User: An aspartate sits on a short strand at the very start of my target, a STAS domain-containing protein from Streptomycetaceae, and an antibody Fv is modelled against it.

The target sequence is MLDVAGDLVQGTGPLLHAAVTGALTTHPSPRELLMDLSELRFCDSGGLNALVRAHRHAREAGTELHLLNPTTPVAFLLHLTGMAQVLRVSPDPAAATIHGAAGAP

The starting design is VH: QVQLVESGGGSVQPGRSLRLSCEASGFTFSENTMHWVRQPPGKGLEWVSSIRAGRGRTAYADSVKGRFTISRDNARNSLYLQMNSLRLEDTAFYYCAKLMYLGPVKYYGLDYWGQGTLVTVSS VL: QSVLTQPPSASGTPGQRVTISCSGSSSNIGSRYVYWYQQLPGTAPKLLIYRNDERLSGVPDRFSGSRSGTSASLAISGLRSEDEADYYCAALDQSRSRRLVFGTGTKVTVL

Backbone model:
């Protein structure tokens, strides 16, 4: 399991990649890699690219990537971009749109 | 330069209270998980408590739960440990330490430690 | 009391290789990264190894870590007198709640 915190952006993506590589080269290689996103405060398009890259890297190693507990803003981003169709996310990020819709005039 | 400086140690009788402080500098304190670790003289390390970044969630060792309270003041870069109902077995050096982060990745290594402050509980 | 078990002592002569074992369980070493600390006499602990086998900056390459199953090991090759210290393994434990656990500690003596 990896714990992700603070900002995930283009500048911090390489450090995430190094951590994913370290987790995938353990013995034996894991069937599933969990990422806890509960402390991730900010993610932009560079950060999404880093998550997509982590997904591809894990799949090439025979490992399923699973994203856990995104914060409300990150869950909203994952839902709006359609990343829940590519990345396995729990709980369902669709719930984040209910909060955003409730704030509409 | 990361620095952590503990204070507030001393000698007290069983059943009394002490408050430890840890002053932090050289890193963004509010974005880091902080820990207290103790070491009885001549013995090994024992994790005591942690507080996540921000106003984050706390955790405690079973031996101190209900008696000790960890807190932080992010405006003052300060970490605290309120120790109530002190017992003989609480005698130890108390260290504050910060959790290791590499960019967006949180590890559970303690990469910087203070010098420690001695708490002695004796009759 | 979740603790990681280490031998109480280890010794060697200068230039020898010393290995320190650390025994845990599936709730800690078996599923989580191992960390190693050096504590020189009269000082606070210092993190040497994170993520099982990665050295912190400034740690000599004669220190190496490994993890297998529910056990971990720290090796010191080319033993030097300045390596005389207490060494602790550590990991996150999830058996009840997420908490750090330390090993029982190993005193390394250079003969």
């Amino acid at each position: 399991m990896l714990d992700v915190a603070g900002d995930l952006v283009q500048g911090t993506g390489p450090l995430l990649h190094a951590a994913v590589t370290g987790a995938l080269t353990t013995h034996p290689s894991p069937r599933e890699l969990l990422m806890d996103l509960s402390e991730l405060r900010f993610c932009d398009s560079g950060g999404l690219n880093a998550l997509v890259r982590a997904h591809r890297h894990a799949r090439e190693a025979g490992t399923e990537l699973h994203l856990l507990n995104p914060t409300t803003p990150v869950a909203f981003l994952l839902h709006l971009t359609g990343m829940a169709q590519v990345l396995r996310v729990s709980p369902d990020p669709a719930a984040a749109t209910i909060h955003g819709a409730a704030g509409a005039p | 330069q990361v620095q952590l400086v503990e204070s507030g140690g001393g000698s007290v009788q069983p059943g009394r209270s002490l408050r430890l402080s840890c002053e932090a500098s050289g890193f963004t304190f509010s974005e880091n998980t902080m820990h207290w670790v103790r070491q009885p003289p001549g013995k090994g390390l024992e994790w005591v408590s942690s507080i996540r970044a921000g106003r984050g969630r706390t955790a405690y060792a079973d031996s101190v739960k209900g008696r000790f309270t960890i807190s932080r003041d992010n405006a003052r870069n300060s970490l605290y440990l309120q120790m109530n109902s002190l017992r003989l077995e609480d005698t130890a050096f108390y260290y504050c330490a910060k959790l290791m982060y590499l960019g967006p990745v949180k590890y559970y290594g303690l990469d910087y430690w203070g010098q420690g402050t001695l708490v002695t509980v004796s009759s | 009391q979740s603790v990681l078990t280490q031998p109480p002592s280890a010794s060697g002569t200068p230039g020898q290789r010393v290995t320190i074992s650390c025994s845990g369980s599936s709730s800690n070493i078996g599923s989580r990264y191992v960390y190693w600390y050096q504590q020189l006499p009269g000082t606070a602990p210092k993190l040497l190894i994170y993520r099982n086998d990665e050295r912190l900056s400034g740690v000599p390459d004669r220190f190496s870590g490994s993890r297998s199953g529910t056990s971990a090991s720290l090796a010191i090759s080319g033993l030097r007198s300045e390596d005389e210290a207490d060494y602790y393994c550590a990991a996150l434990d999830q058996s009840r709640s997420r908490r750090l656990v330390f090993g029982t500690g190993t005193k390394v003596t250079v003969l």

How do the two meet?

Advisor: Numbering sequentially along each chain, that aspartate is target D3, part of an acidic patch with D36 and E39. Nearby, target L8 and a helix bearing T12, L15, L16 and A19 form a largely nonpolar surface. In CDR-H3, VH P104 and V105 rest on that surface, while VH K106 and Y108 touch target D3. VH R52, VH K106 and VL R98 form salt bridges to the acidic patch. All structures and binding effects here come from computation, not from experiment.

User: Take the starting design as the running best. What does VH P104L do in the first step?

Advisor: It is predicted to destabilize the complex. The proline lies against target L8 and T12, and its backbone hydrogen-bonds to that of A5. With leucine, the model cannot place the antibody reliably. The larger side chain may fit poorly despite being nonpolar, and the proline stays.

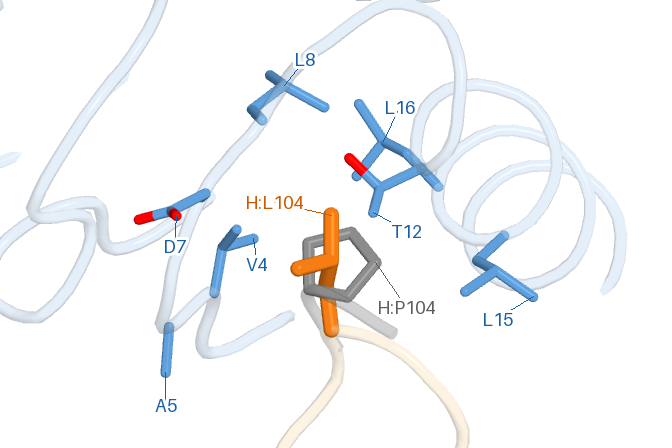
VH P104L near target A5, L8 and T12, with the old side chain gray, the new one orange and target residues blue. In every panel, a dashed line is a polar contact in that particular model; some don't hold up in repeat predictions, and the text doesn't count them.

User: What about VH Y108K, further along CDR-H3?

Advisor: That variant is far less likely to bind, by the model. The tyrosine ring rests against target D3, whereas the lysine variant has no dependable arrangement. A positive charge might seem to suit an aspartate, but a flexible chain apparently cannot replace the broad ring. Y108 is retained.

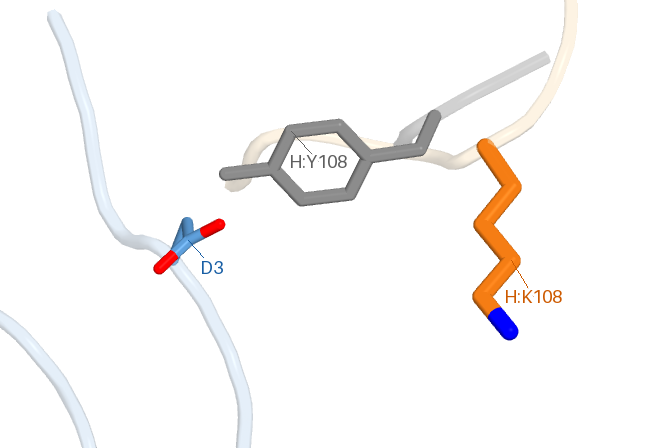
VH Y108K beside target D3.

User: How does VH R52L, in CDR-H2, fare?

Advisor: It is predicted to be tolerated, with little change either way. The arginine's salt bridge to target E39 gives way to a glancing contact from leucine. The bridge seems dispensable, perhaps because VH K106 also pairs with E39. With no gain, the running best stands.

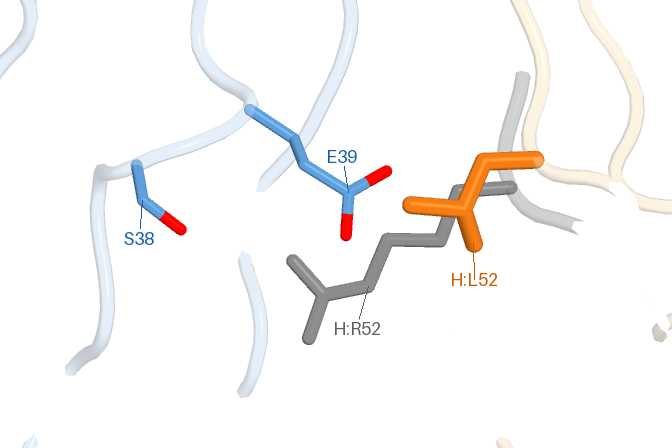
VH R52L with target S38 and E39.

User: And VH P104E/VL Y33E?

Advisor: The pair is predicted to be severely damaging. Beforehand, VH P104 sits on target L8 and T12, and VL Y33 in CDR-L1 brushes target L2 and A23. Afterwards, no trustworthy binding mode emerges. Carboxylates plausibly suit neither these largely nonpolar spots nor an already acidic site, though neither mutation can be blamed alone. Both are dropped.

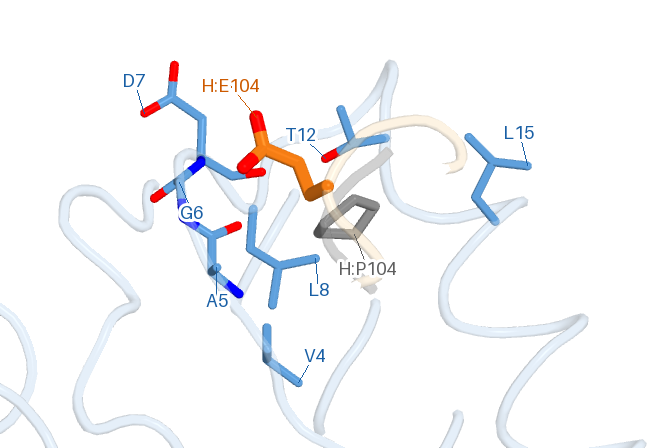
VH P104E, overlaid on the earlier design's structure, among target V4, A5, L8 and T12.

User: What happens with VH P104A?

Advisor: Predicted binding is about the same. Alanine keeps the backbone hydrogen bond to target A5 and the contact with L8, but loses T12. Elsewhere, VH E31 comes near the like charge of target D7. A small nonpolar residue appears sufficient here, even without the proline ring, but it does not displace the running best.

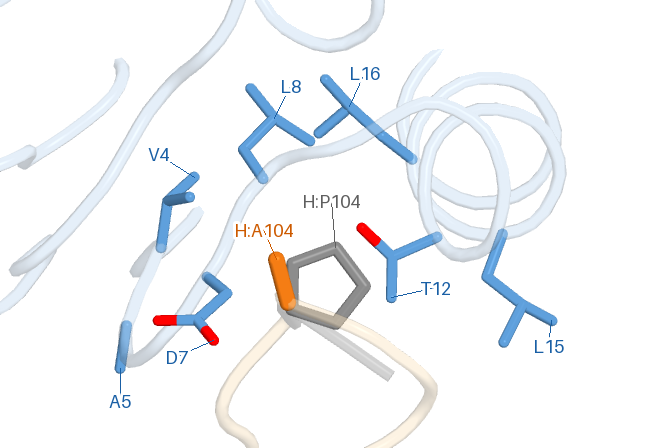
VH P104A near target A5, L8 and T12.

User: The next step is VH G103D/Y107N. What is the result?

Advisor: This is expected to be a much weaker binder. VH G103 only grazes target L15, and VH Y107 only grazes A19, yet the variant cannot be docked with confidence. Aspartate may bring charge too near the leucine or restrict a turn that needs glycine, and asparagine removes an aromatic ring. These effects cannot be separated, and neither mutation is kept.

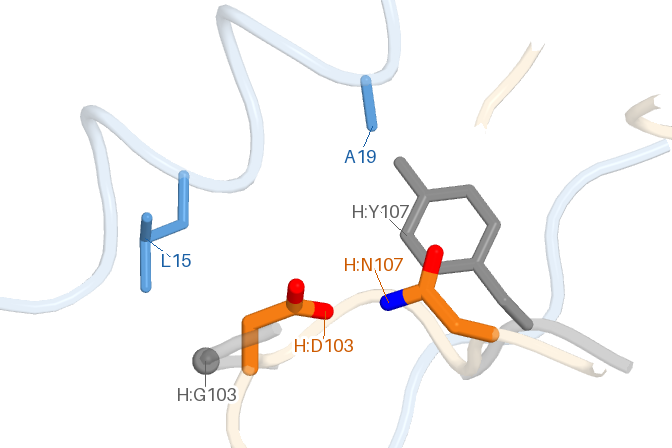
VH G103D/Y107N with target L15 and A19.

User: And VH Y107S by itself?

Advisor: It is predicted to bind worse. Serine loses the light touch on target A19, and the antibody shifts. VH R52 gains a hydrogen bond to target S38, VH P104 reaches target L15, and VL R32 bonds to the backbone of target M1, but VL R98 loses its salt bridge to target D36. The tyrosine may help position the loop, and it stays.

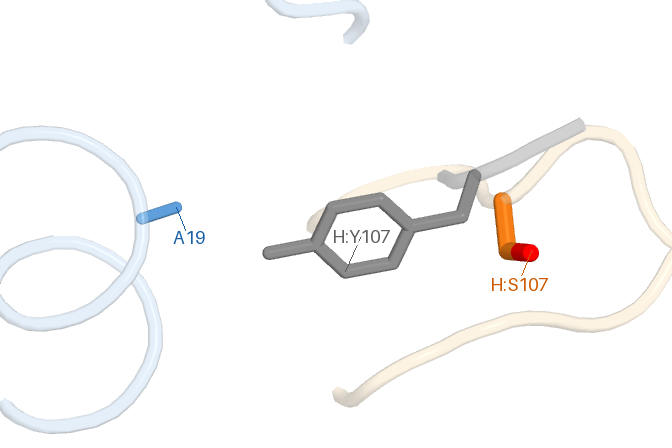
VH Y107S beside target A19.

User: Does VH L102V make a difference?

Advisor: The model finds it essentially neutral. Leucine and valine both just skim target L15, so shortening this CDR-H3 side chain probably forfeits little. The running best is unchanged.

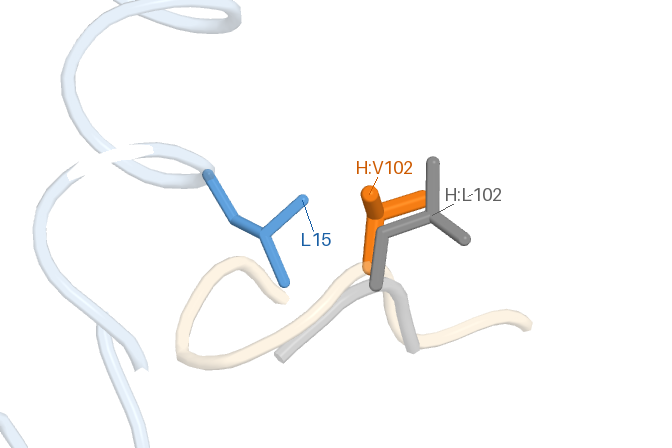
VH L102V beside target L15.

User: What about VH P104Y/K106R?

Advisor: Together they are predicted to destabilize the complex greatly. The original residues hydrogen-bond backbone to backbone with target A5 and D3, respectively, and the lysine also pairs with target E39. The variant has no reliable placement. Crowding by tyrosine would fit the leucine result, but arginine may contribute too. Both are discarded.

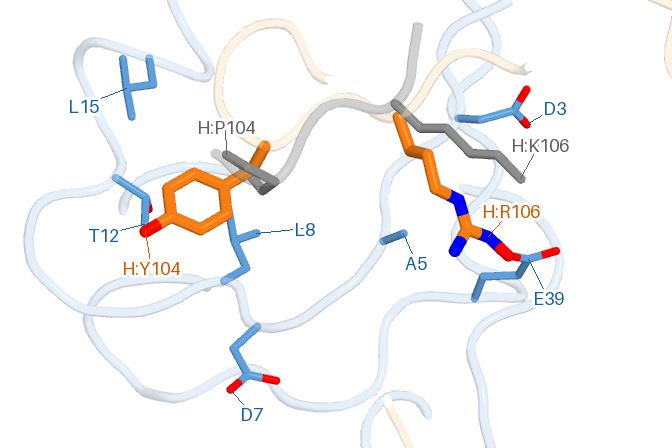
VH P104Y/K106R among target D3, A5, L8, T12 and E39.

User: How does VH S30D/VL R98Q turn out?

Advisor: It is expected to bind about as well as the running best. VH position 30, in CDR-H1, makes no lasting target contact with either residue. In CDR-L3, glutamine gives up the salt bridges from VL R98 to target D3 and D36. Exposed ion pairs often add little because they compete with water, which may apply here. The pair is not adopted.

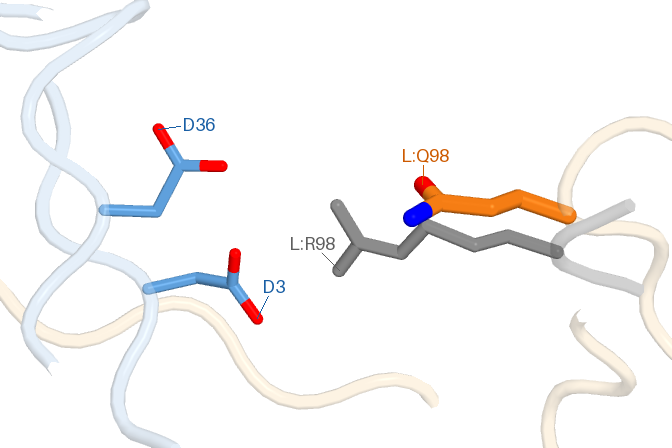
VL R98Q with target D3 and D36.

User: And VH R55G/L99Q?

Advisor: This pair is predicted to stabilize the complex, and it becomes the running best. Neither position, in CDR-H2 and CDR-H3 respectively, holds onto the target before or after. The gains lie elsewhere: VH R52 lies closer against target E39, VH Y101 hydrogen-bonds to the backbone of target A5, and VH P104 reaches target V4. The loops may settle differently, but neither mutation can be credited individually.

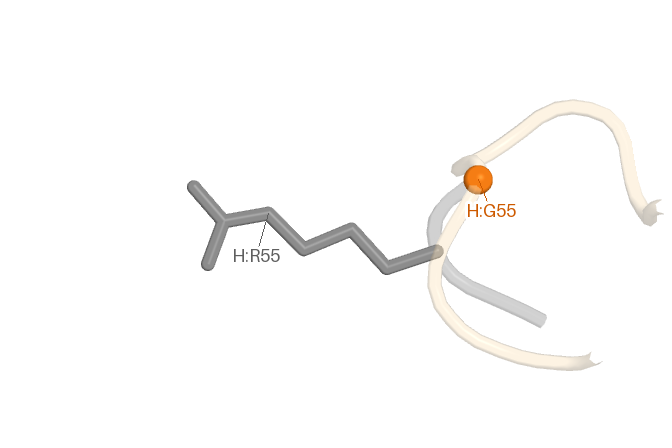
VH R55G, with no target residue near enough to be drawn.

User: On that background, what does VL R32N do?

Advisor: It is predicted to bind far better and is carried forward as the new running best. In the preceding design, this CDR-L1 arginine leans on target M1 and forms a salt bridge with D3. Asparagine only brushes M1, while neighbouring VL Y33 now rests against target G22. Losing a salt bridge would not normally help, so one inference is that the long arginine keeps the loop from seating against the helix.

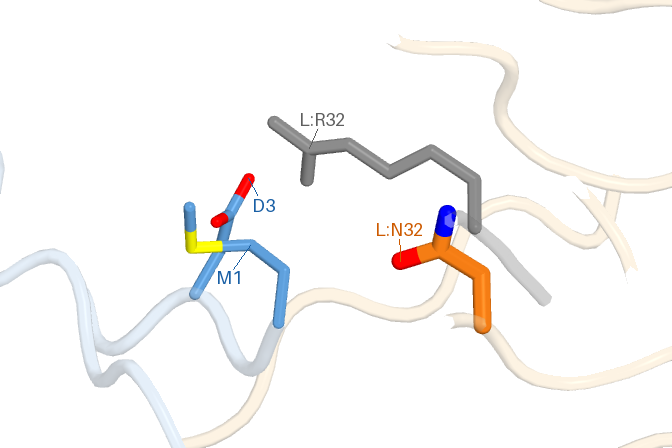
VL R32N with target M1 and D3.

User: What follows from VH L102I?

Advisor: Predicted binding hardly moves. Isoleucine presses on target L15 where leucine only skims it. VH P104 also reaches that residue, and VL R98 meets target M1. As with valine, the exact aliphatic shape seems unimportant, and the running best keeps leucine.

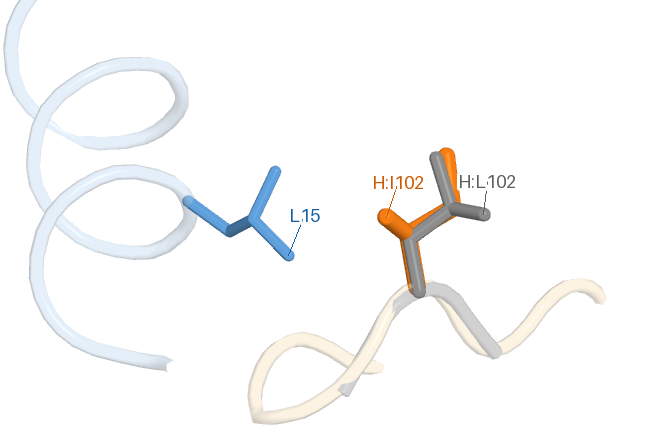
VH L102I beside target L15.

User: And VH Y107F?

Advisor: By the model, it is much less likely to bind. Both rings make only marginal contact with target A19, so the contacts do not explain the loss. The missing hydroxyl may support the antibody's own structure, although the serine result suggests that a hydroxyl without the ring is not enough. Tyrosine remains.

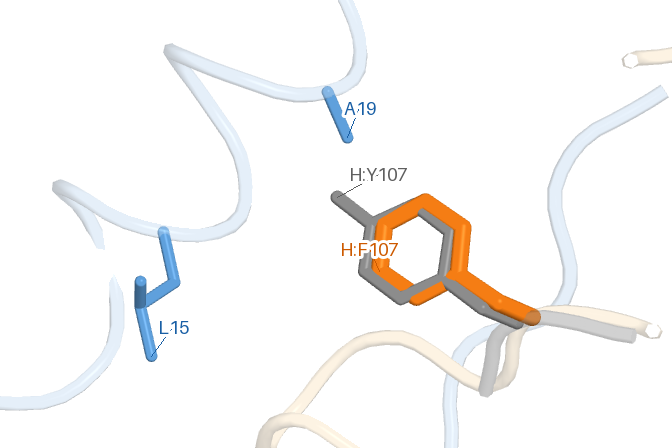
VH Y107F with target L15 and A19.

User: What does the model make of VH P104R?

Advisor: The mutation is predicted to be highly damaging. Proline now nestles among target V4, L8 and T12 while bonding to the A5 backbone, and with arginine no convincing complex forms. A long, charged side chain probably suits this snug, largely nonpolar spot badly, so it is set aside.

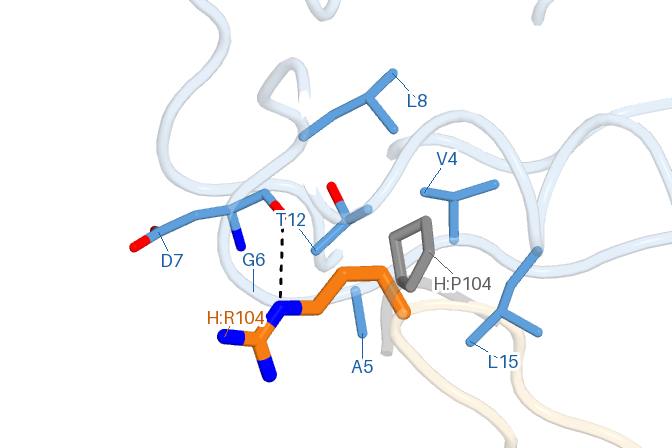
VH P104R among target V4, A5, L8 and T12.

User: What about combining VH P104L/K106R?

Advisor: The combination is expected to be a weaker binder. Both backbone hydrogen bonds survive, leucine extends to target L15 and L16, and the new arginine forms salt bridges with target D3 as well as E39. VH R52 gains bridges to target D3 and D36 but sits less closely on E39, and VH V105 loses target L16. Leucine may be displacing its neighbour, though this step cannot isolate it. Despite the added contacts, the running best holds.

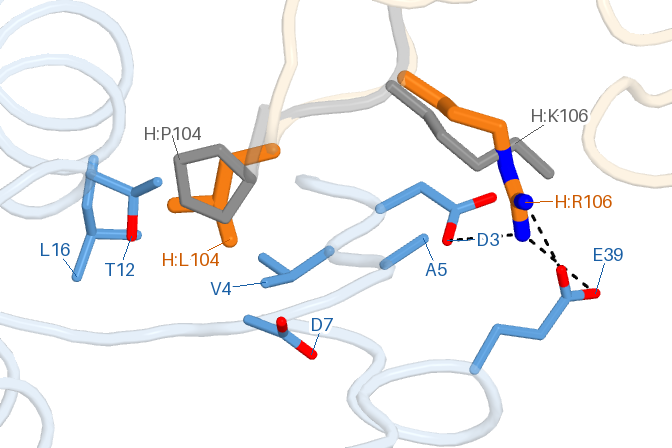
VH P104L/K106R among target D3, V4, A5, T12, L16 and E39.

User: And VH P104T?

Advisor: Threonine is predicted to bind worse. It keeps target V4, T12 and the backbone bond to A5, and adds a hydrogen bond to that same backbone. However, it loses target L8, VH Y101 loses its bond to target A5, and VH K106 no longer rests on that alanine. The polar, branched side chain may compete with its neighbours, so proline stays.

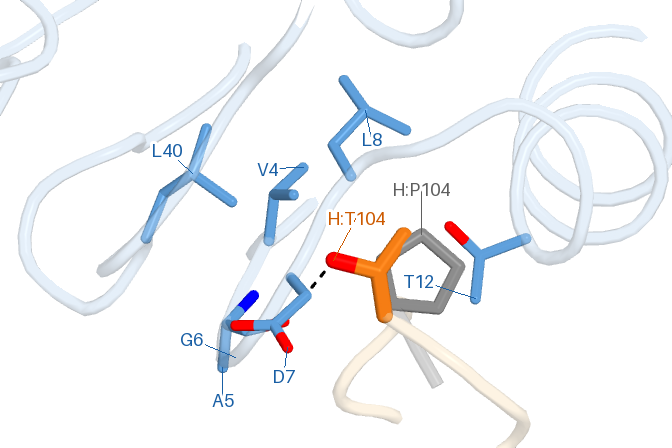
VH P104T among target V4, A5, L8 and T12.

User: Which design is best overall?

Advisor: The one carrying VH R55G/L99Q and VL R32N. It is predicted to bind far better than the start, with a confidently modelled interface.

Its sequence is VH: QVQLVESGGGSVQPGRSLRLSCEASGFTFSENTMHWVRQPPGKGLEWVSSIRAGGGRTAYADSVKGRFTISRDNARNSLYLQMNSLRLEDTAFYYCAKQMYLGPVKYYGLDYWGQGTLVTVSS VL: QSVLTQPPSASGTPGQRVTISCSGSSSNIGSNYVYWYQQLPGTAPKLLIYRNDERLSGVPDRFSGSRSGTSASLAISGLRSEDEADYYCAALDQSRSRRLVFGTGTKVTVL

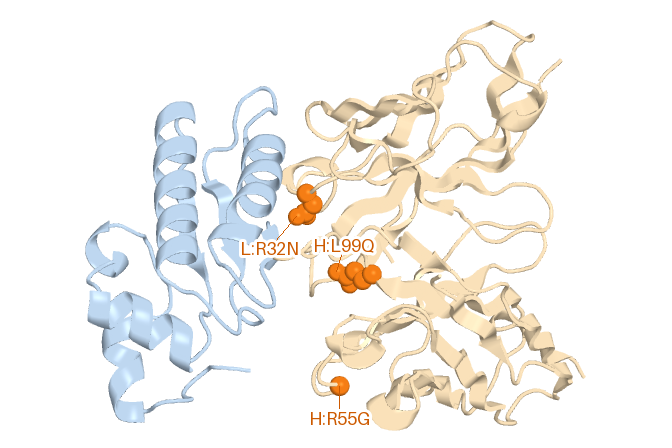
The whole final complex, with the target pale blue, the binder pale orange and side chains that differ from the start as orange spheres.

User: So what does this target want from a binder?

Advisor: The predictions favor a CDR-H3 that pairs with the target's backbone, through VH K106 at D3 and VH P104 and Y101 at A5. VH position 104 needs a compact, nonpolar side chain, proline or alanine, while VH V105 covers target L16 and A19. Tyrosine is favored at VH 108, which rests on and hydrogen-bonds to target D3, and at VH 107, despite its scant contact.

On the light chain, the model prefers asparagine to arginine at VL 32, with VL Y33 lying on target L2, G22 and A23 and bonding to the helix backbone. It also favors VH G55 and Q99 as a pair.

The predictions argue against bulky, charged or polar residues at VH 104, against replacing VH Y107 or Y108, and against chasing salt bridges. Those from VH R52 and VL R98 each appear dispensable, so close fit along the target's strand and helix seems to count for more than added positive charge.